# Binding a Clostridium transglutaminase-like domain

The binder covers a surface made of the target's N-terminal helix, a neighbouring set of strands and the loops around them. The target is a transglutaminase-like domain-containing protein from Clostridium, and the binder is a 91-residue minibinder with three helices. All structures and outcomes here come from computation, with no affinity measured.

Target sequence: MAAALSIILTECCLAMGMKARIVYLIPFSPYDGDNHVVCEVFISEKRKWIMLDPTYSGYIMDNNYNIYSILELRYALASRTSIKFSEKFNYNGDYEIDFKEMGTYYAKNLFYLSCREIQTFNSEQLNDNRIRV

Starting binder: DDDDFDLDDDEELSPDPDAFIKYVKKRYKKYAKKKNGDEKEGESEFLIIVLILLEALEEFLSDDTKKRLKYFKRRLLKLFTSDDDDFDEDD

The predicted pose of the binder on its target:
């Protein structure tokens, strides 16, 4: 249900007048069907995006407790920079998670990023998937 | 025989917060029934996930946007907790 949760959270942010988008996190291998879906929200006061992951009820921060954007998280994982998981990460999980394995899971899925070029409520006729390396 | 672009994706959700909150509640009920069988417990868990993540936004927001968030959170909580039925007159 990652897509449904991410859609609802994104639409909540849009309803508050914030810029938000659904982002698909896609692994390098086309044979790896285990992708992931998250929400990114633009914080005008900081002029930056932040990643929110509703599947795990959480987000990921730098060592100063600033919330990472998706691209910042990708760079941090590639650089082996320490990351911090939010306090209630995996709050509704049925099983405990190994946070080292969780970091590996994000890293493998942060190879391609796909989102709509323009994210609005229920409106878009452009079917535009972009591959980022 | 090729892929169809979904050019009929033309429904626009209203920016009206109350209409949106009704939509979220309707969609959430469908999810909760499918997952747990007990709609009220499933509704509470889903609402908690949304509230936790909306609270993460609060420290980054201007005072005006915080007011909108506080209103939005209050309306979500009210609609999902059945506060009009918290009287004990049902037994």
């Amino acid at each position: 249900m990652a897509a449904a949760l991410s859609i609802i959270l994104t639409e909540c942010c849009l309803a508050m007048g914030m810029k938000a988008r659904i982002v698909y996190l896609i692994p390098f291998s086309p044979y790896d069907g285990d992708n992931h879906v998250v929400c990114e929200v633009f914080i005008s006061e900081k002029r930056k995006w932040i990643m929110l992951d509703p599947t795990y009820s959480g987000y990921i921060m730098d060592n100063n407790y600033n919330i990472y954007s998706i691209l910042e998280l990708r760079y941090a994982l590639a650089s082996r920079t320490s990351i911090k998981f939010s306090e209630k990460f995996n709050y509704n999980g049925d099983y405990e998670i190994d946070f080292k394995e969780m970091g590996t899971y994000y890293a493998k899925n942060l190879f391609y990023l796909s989102c709509r070029e323009i994210q609005t409520f229920n409106s878009e006729q452009l079917n535009d998937n972009r591959i980022r390396v | 025989d090729d892929d169809d672009f979904d050019l009929d994706d033309d429904e626009e959700l209203s920016p009206d917060p109350d209409a949106f909150i009704k939509y979220v509640k309707k969609r959430y009920k469908k999810y909760a029934k499918k997952k747990n069988g007990d709609e009220k417990e499933g509704e509470s868990e889903f609402l908690i996930i949304v509230l936790i993540l909306l609270e993460a936004l609060e420290e980054f927001l201007s005072d005006d946007t915080k007011k909108r968030l506080k209103y939005f959170k209050r309306r979500l909580l009210k609609l999902f907790t059945s506060d009009d039925d918290d009287f004990d007159e049902d037994d």

Every edit is to the binder. Each variant is built on the running best, initially the starting binder, and compared with it.

## 1. Y31L and L69V

With Y31L in helix 1 and L69V in helix 3, the modelled interaction gets stronger. Binder Y31 only grazes target M1, whereas leucine rests against target A4 and I8, small and aliphatic residues that plausibly suit it. Position 69 touches target M16 either way.

The binder also shifts: its R27 gains a salt bridge to target E11, while its L57 leaves target M18 and V41. Neither edit can be credited alone, and both enter the running best.

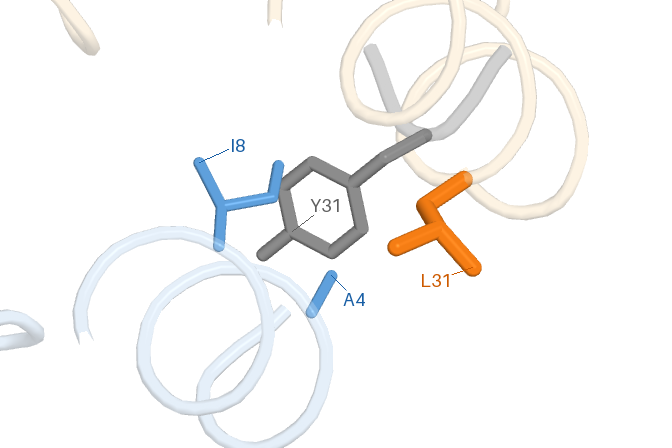
Y31L beside target A4 and I8, with the old binder laid onto the new pose, the old side chain gray, the new one orange and target residues blue. Here and below, any dashes link polar atoms that lie close in one sampled model; some don't hold up in repeat predictions, and the text doesn't count them.

## 2. E11P and N36G

Pairing E11P in the binder's N-terminal loop with N36G in helix 1 leaves the modelled interaction about the same. Neither position has a steady target contact before or after, which may explain the tolerance, although the pose moves and binder L53 loses target L9. The edits are not kept.

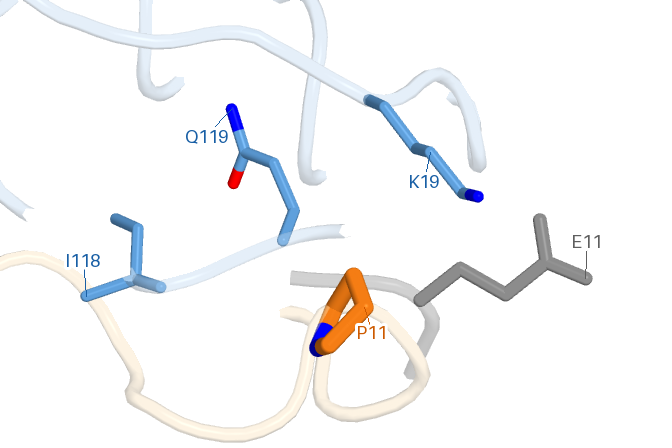
E11P with target K19, I118 and Q119, the old binder laid onto the new pose.

## 3. A32I

A32I, in helix 1, makes little difference to the modelled interaction. Like alanine, the larger isoleucine finds no lasting partner on the target. Binder Y23 and R27 pick up contacts around target E11, F121 and N122, but to no evident benefit, and the running best stands.

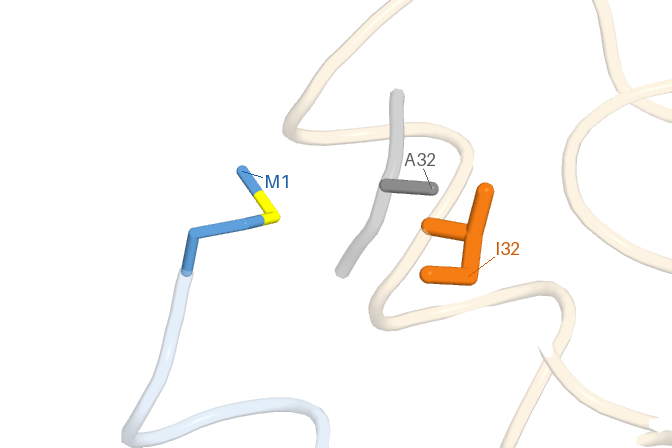
A32I with target M1.

## 4. F20R and K35W

The modelled interaction strengthens when helix 1 takes F20R and K35W. Binder F20 lies against target C12 and A15. Arginine gives up C12, but stays against A15 and hydrogen bonds to its backbone. At binder position 35, lysine touches target M1, while the broad tryptophan ring covers both M1 and A4.

The pose shifts, bringing binder L31 onto target I7. Better coverage of the target's first helix may be the reason for the gain, though the two edits' shares are unknown. Both are carried forward.

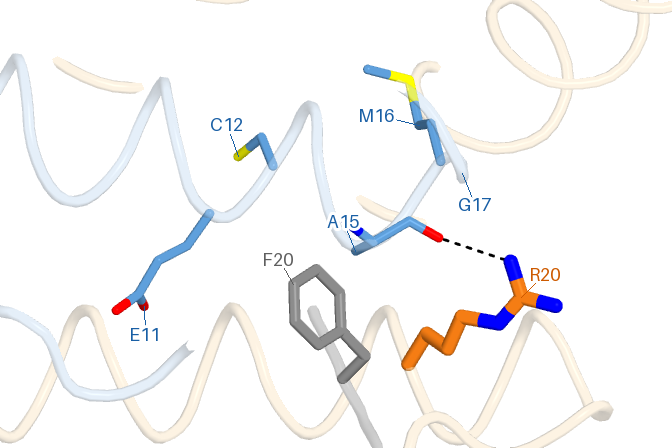
F20R with target E11, C12, A15, M16 and G17.

## 5. L53V

Shortening a helix 2 side chain with L53V weakens the modelled interaction. Binder L53 fits against target L52, P54, S57 and G58. Valine keeps L52 and S57 and adds target L9, but loses P54 and G58. Leucine's extra reach probably fills this stretch of loop better, and it stays.

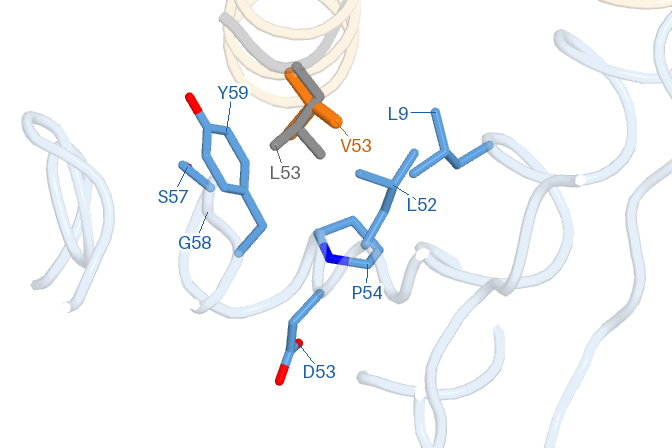
L53V with target L9, L52, P54, S57 and G58.

## 6. L54M

L54M, also in helix 2, gives a weaker modelled interaction. Both side chains touch target M16. Elsewhere, binder Y28 loses target I8, while binder L57 gains target V41 and binder F72 gains target A15. These mixed changes offer no clear explanation. The running best keeps leucine.

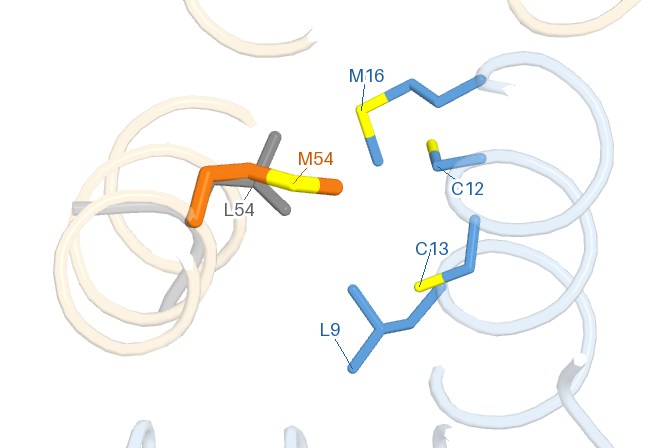
L54M with target L9, C12, C13 and M16.

## 7. F60L and F72Y

With F60L in helix 2 and F72Y in helix 3, the modelled interaction gets weaker. Binder F60 lies against target K46 and I67, and the smaller leucine meets target I43 and I50 instead. At binder position 72, tyrosine keeps target M16 but trades C12 for A15. Both sites change partners, so this variant cannot say which is responsible. Neither edit is kept.

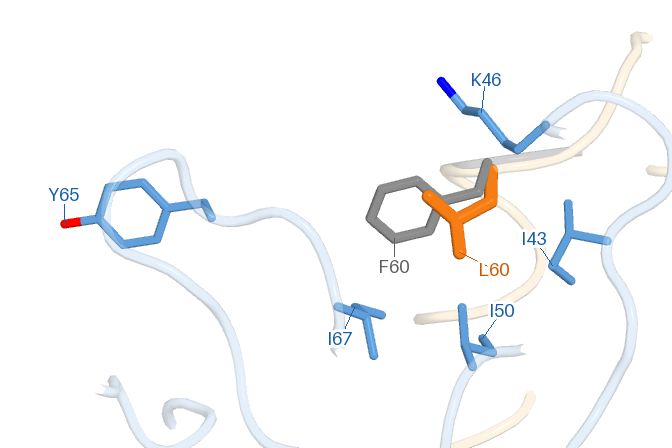
F60L with target I43, K46, I50 and I67.

## 8. R27Q and R68K

R27Q in helix 1 and R68K in helix 3 together weaken the modelled interaction. Binder R27 forms a salt bridge with target E11, which neutral glutamine cannot do, and the new side chain merely brushes target I8. Binder R68 hydrogen bonds to the backbone of target M16, a residue that lysine hardly reaches.

The pose also moves. Either lost polar contact could account for the result, and both arginines remain.

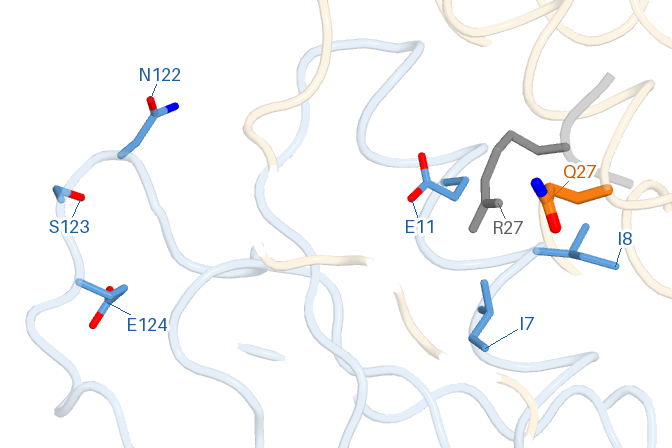
R27Q with target I7, I8, E11, N122, S123 and E124.

## 9. D6H and L57N

The modelled interaction becomes far weaker with D6H in the N-terminal loop and L57N in helix 2. No reliable bound arrangement emerges, so the new contacts cannot be read. In the running best, binder D6 has no steady partner, while binder L57 sits against target I50 and L52. A polar amide on that hydrophobic patch is the likelier cause, though it is not tested alone. Both edits are dropped.

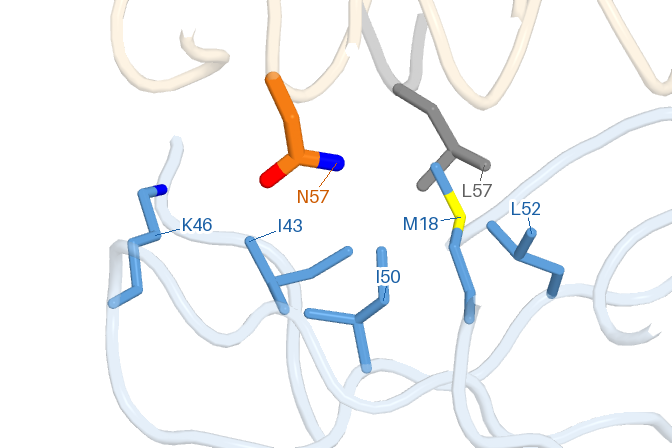
L57N with target M18, I43, K46, I50 and L52.

## 10. L13M

After L13M in the N-terminal loop, the modelled interaction is essentially unchanged. Leucine and methionine both lean on target F121, suggesting that this exposed contact accepts either hydrophobic shape. The running best retains leucine.

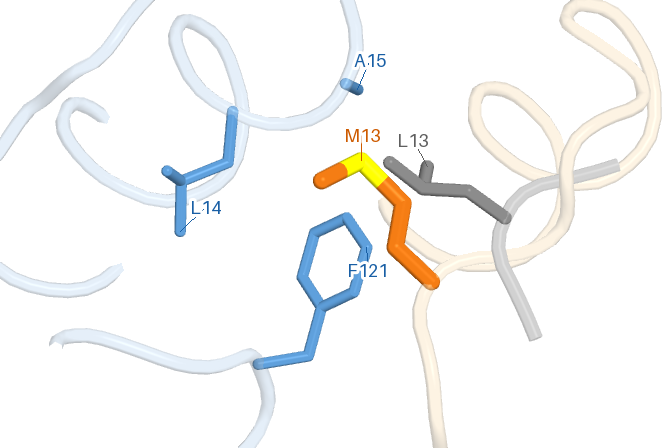
L13M with target L14, A15 and F121.

## 11. F72Y

On its own, F72Y in helix 3 makes the modelled interaction weaker. Binder F72 touches target C12 and M16. Tyrosine keeps M16, lies against A15 and hydrogen bonds to the A15 backbone, but loses C12.

The hydroxyl may draw the ring away from a better hydrophobic fit, at a cost the new bond does not repay. This edit could also explain variant 7, leaving the effect of F60L unresolved. Phenylalanine stays.

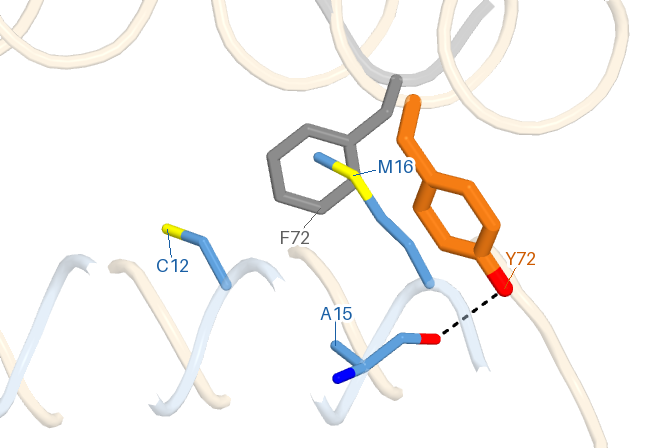
F72Y with target C12, A15 and M16.

## 12. I49T

I49T in helix 2 strengthens the modelled interaction. Binder I49 makes nonpolar contacts with target L5 and P54. Threonine gives up L5, settles against target S57, and hydrogen bonds to S57 and the backbone of P54.

Threonine is branched like isoleucine but carries a hydroxyl, which appears to suit this boundary between a hydrophobic helix face and a loop with polar groups. The edit joins the running best.

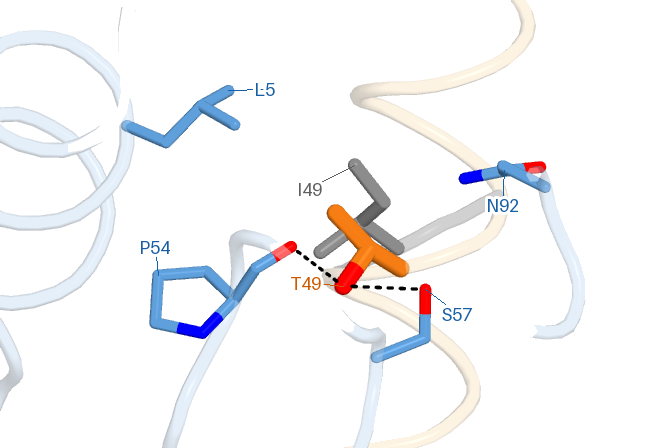
I49T with target L5, P54, S57 and N92.

## 13. L31D and S62E

Combining L31D in helix 1 with S62E in the loop after helix 2 leaves the modelled interaction far weaker. Binder L31 covers target I7 and I8, whereas aspartate makes only glancing contact with A4 and I8. Binder S62 hydrogen bonds to target E45 through both backbone and side chain, and glutamate loses those bonds.

One edit puts charge on a hydrophobic face and the other puts an acid beside an acid. Either could be costly, and neither is kept.

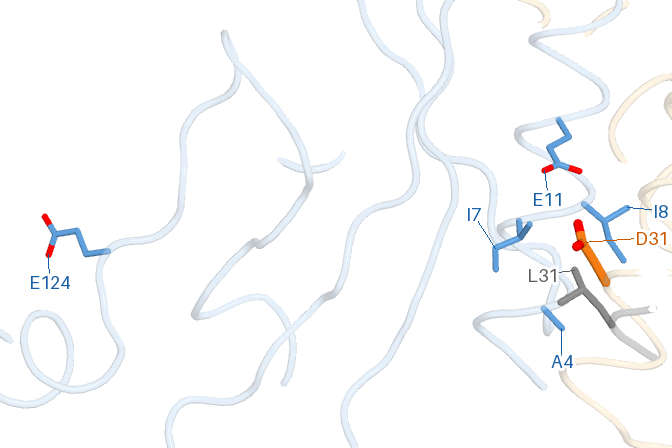
L31D with target A4, I7, I8, E11 and E124.

## 14. D8E and R20K

The modelled interaction holds about level with D8E in the N-terminal loop and R20K in helix 1. Binder position 8 has no steady contact in either form. Lysine at 20 still touches target A15 but lacks arginine's backbone hydrogen bond, and binder W35 slips off target A4. Those two contacts therefore seem dispensable here. The running best is unchanged.

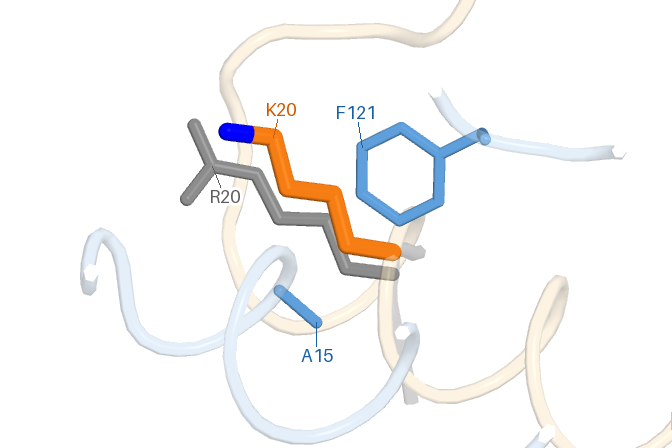
R20K with target A15 and F121.

## 15. Y23I

With Y23I in helix 1, the modelled interaction gets much stronger. Binder Y23 hydrogen bonds to the side chain and backbone of target N122. Isoleucine gives up those bonds, stays against N122 and adds target F121.

Binder R20 and V24 also reach F121, and V24 moves from target C12 to E11. Binder T49 loses its bond to the target P54 backbone. The smaller, nonpolar side chain probably lets helix 1 close around the F121 ring, outweighing the lost hydrogen bonds. Y23I is carried forward.

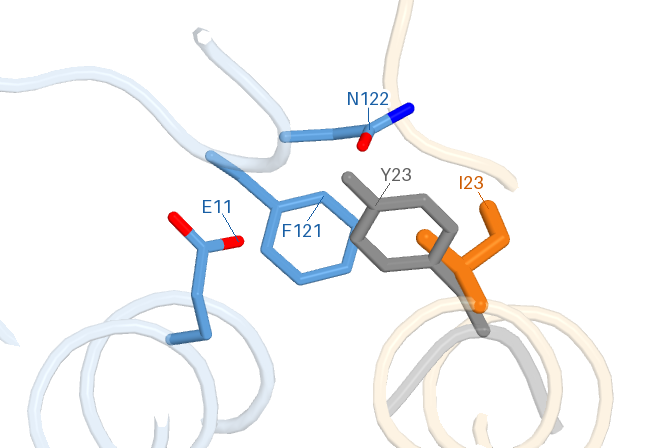
Y23I with target E11, F121 and N122.

## 16. L76K

L76K in helix 3 sharply weakens the modelled interaction. Binder L76 only just reaches target C12, yet with lysine there is no dependable pose. So light a contact does not explain the loss. Leucine may instead support the packing of the binder's own helices, and it is retained.

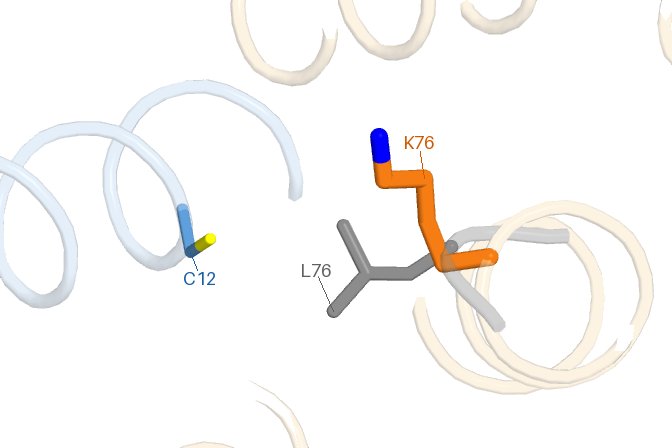
L76K with target C12.

## 17. V50M

A weaker modelled interaction follows V50M in helix 2. Binder V50 scarcely meets target L9, and methionine makes fuller contact with it. However, binder F46 loses target L5, and binder R27 loses a hydrogen bond to the backbone of target S123. The longer side chain may crowd the interface and displace its neighbours. Valine stays.

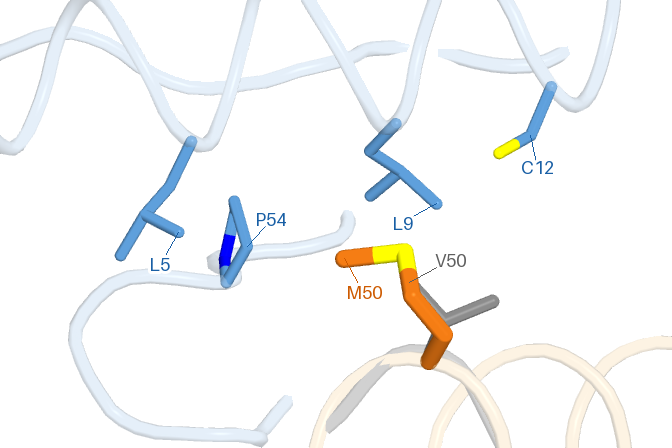
V50M with target L5, L9, C12 and P54.

## 18. L57E and L76Y

L57E in helix 2 and L76Y in helix 3 make the modelled interaction far weaker, with no credible pose. In the running best, binder L57 rests on target M18 and I50, and binder L76 grazes target C12.

Glutamate would bring charge into a hydrophobic patch, echoing the polar substitution in variant 9. Tyrosine adds bulk and a hydroxyl at a position that has already proved sensitive. The effects cannot be separated, and both edits are dropped.

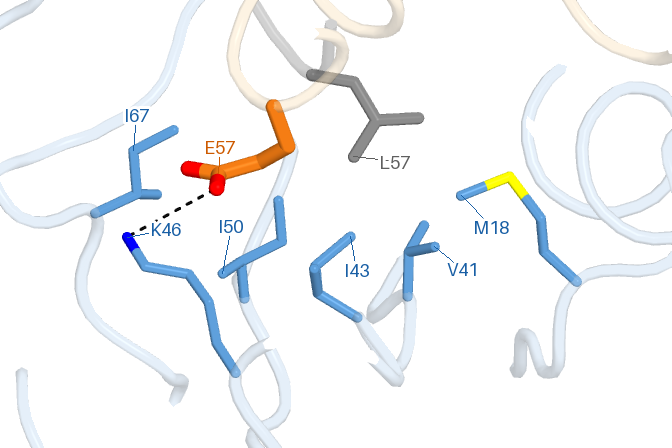
L57E with target M18, V41, I43, K46, I50 and I67.

## 19. F46L and F72A

The modelled interaction falls steeply with F46L in helix 2 and F72A in helix 3, and the binder has no reliable placement. In the running best, binder F46 covers target L5 and I8, while binder F72 covers target C12, A15 and M16. Removing both rings probably leaves gaps along the target's first helix, though either edit might suffice. Neither is kept.

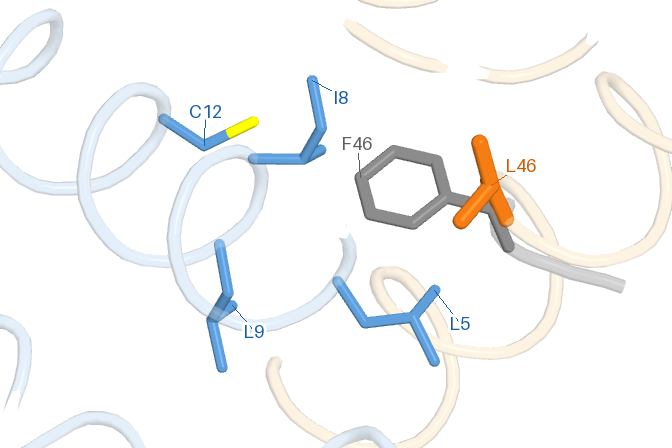
F46L with target L5, I8, L9 and C12.

## The resulting design

The best design overall is variant 15, which carries F20R, Y23I, Y31L, K35W, I49T and L69V. Its modelled interaction is far stronger than the starting binder's, and its interface is predicted with confidence.

Final binder: DDDDFDLDDDEELSPDPDARIKIVKKRYKKLAKKWNGDEKEGESEFLITVLILLEALEEFLSDDTKKRVKYFKRRLLKLFTSDDDDFDEDD

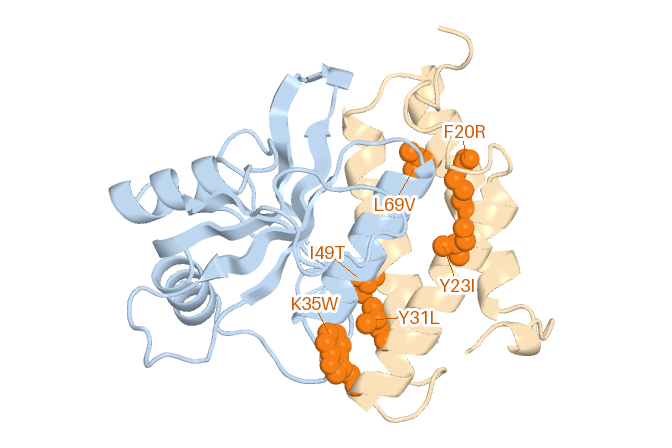
The whole final complex, with the target pale blue, the binder pale orange and side chains that differ from the start as orange spheres.

## What this target wants

The predictions favor hydrophobic cover along the target's first helix: binder L31 and W35 over the stretch from target M1 to I8, binder F46 on target L5 and I8, and binder F72 on target C12, A15 and M16. They also favor a compact nonpolar residue at binder position 23 against target F121, the clearest gain from a single edit. Along helix 2, the preferred design has L53 in the target's P54 loop, L57 on target M18 and I50, and F60 on target K46 and I67.

Polar residues are favored where they have partners: binder T49 with target S57 and N92, binder R27 with target E11 and E124, binder S62 with target E45, and binder R68 with the target M16 backbone. The evidence for binder positions 27, 31, 35, 46, 57, 60, 62 and 68 comes from paired edits, so their individual importance is less certain.

The predictions argue against polar or charged residues at binder position 57, acids at 31 and 62, lysine at 76, tyrosine at 72, valine at 53 and methionine at 50 or 54. An added hydrogen bond or contact is not enough: the modelled interaction can still weaken when existing packing is lost.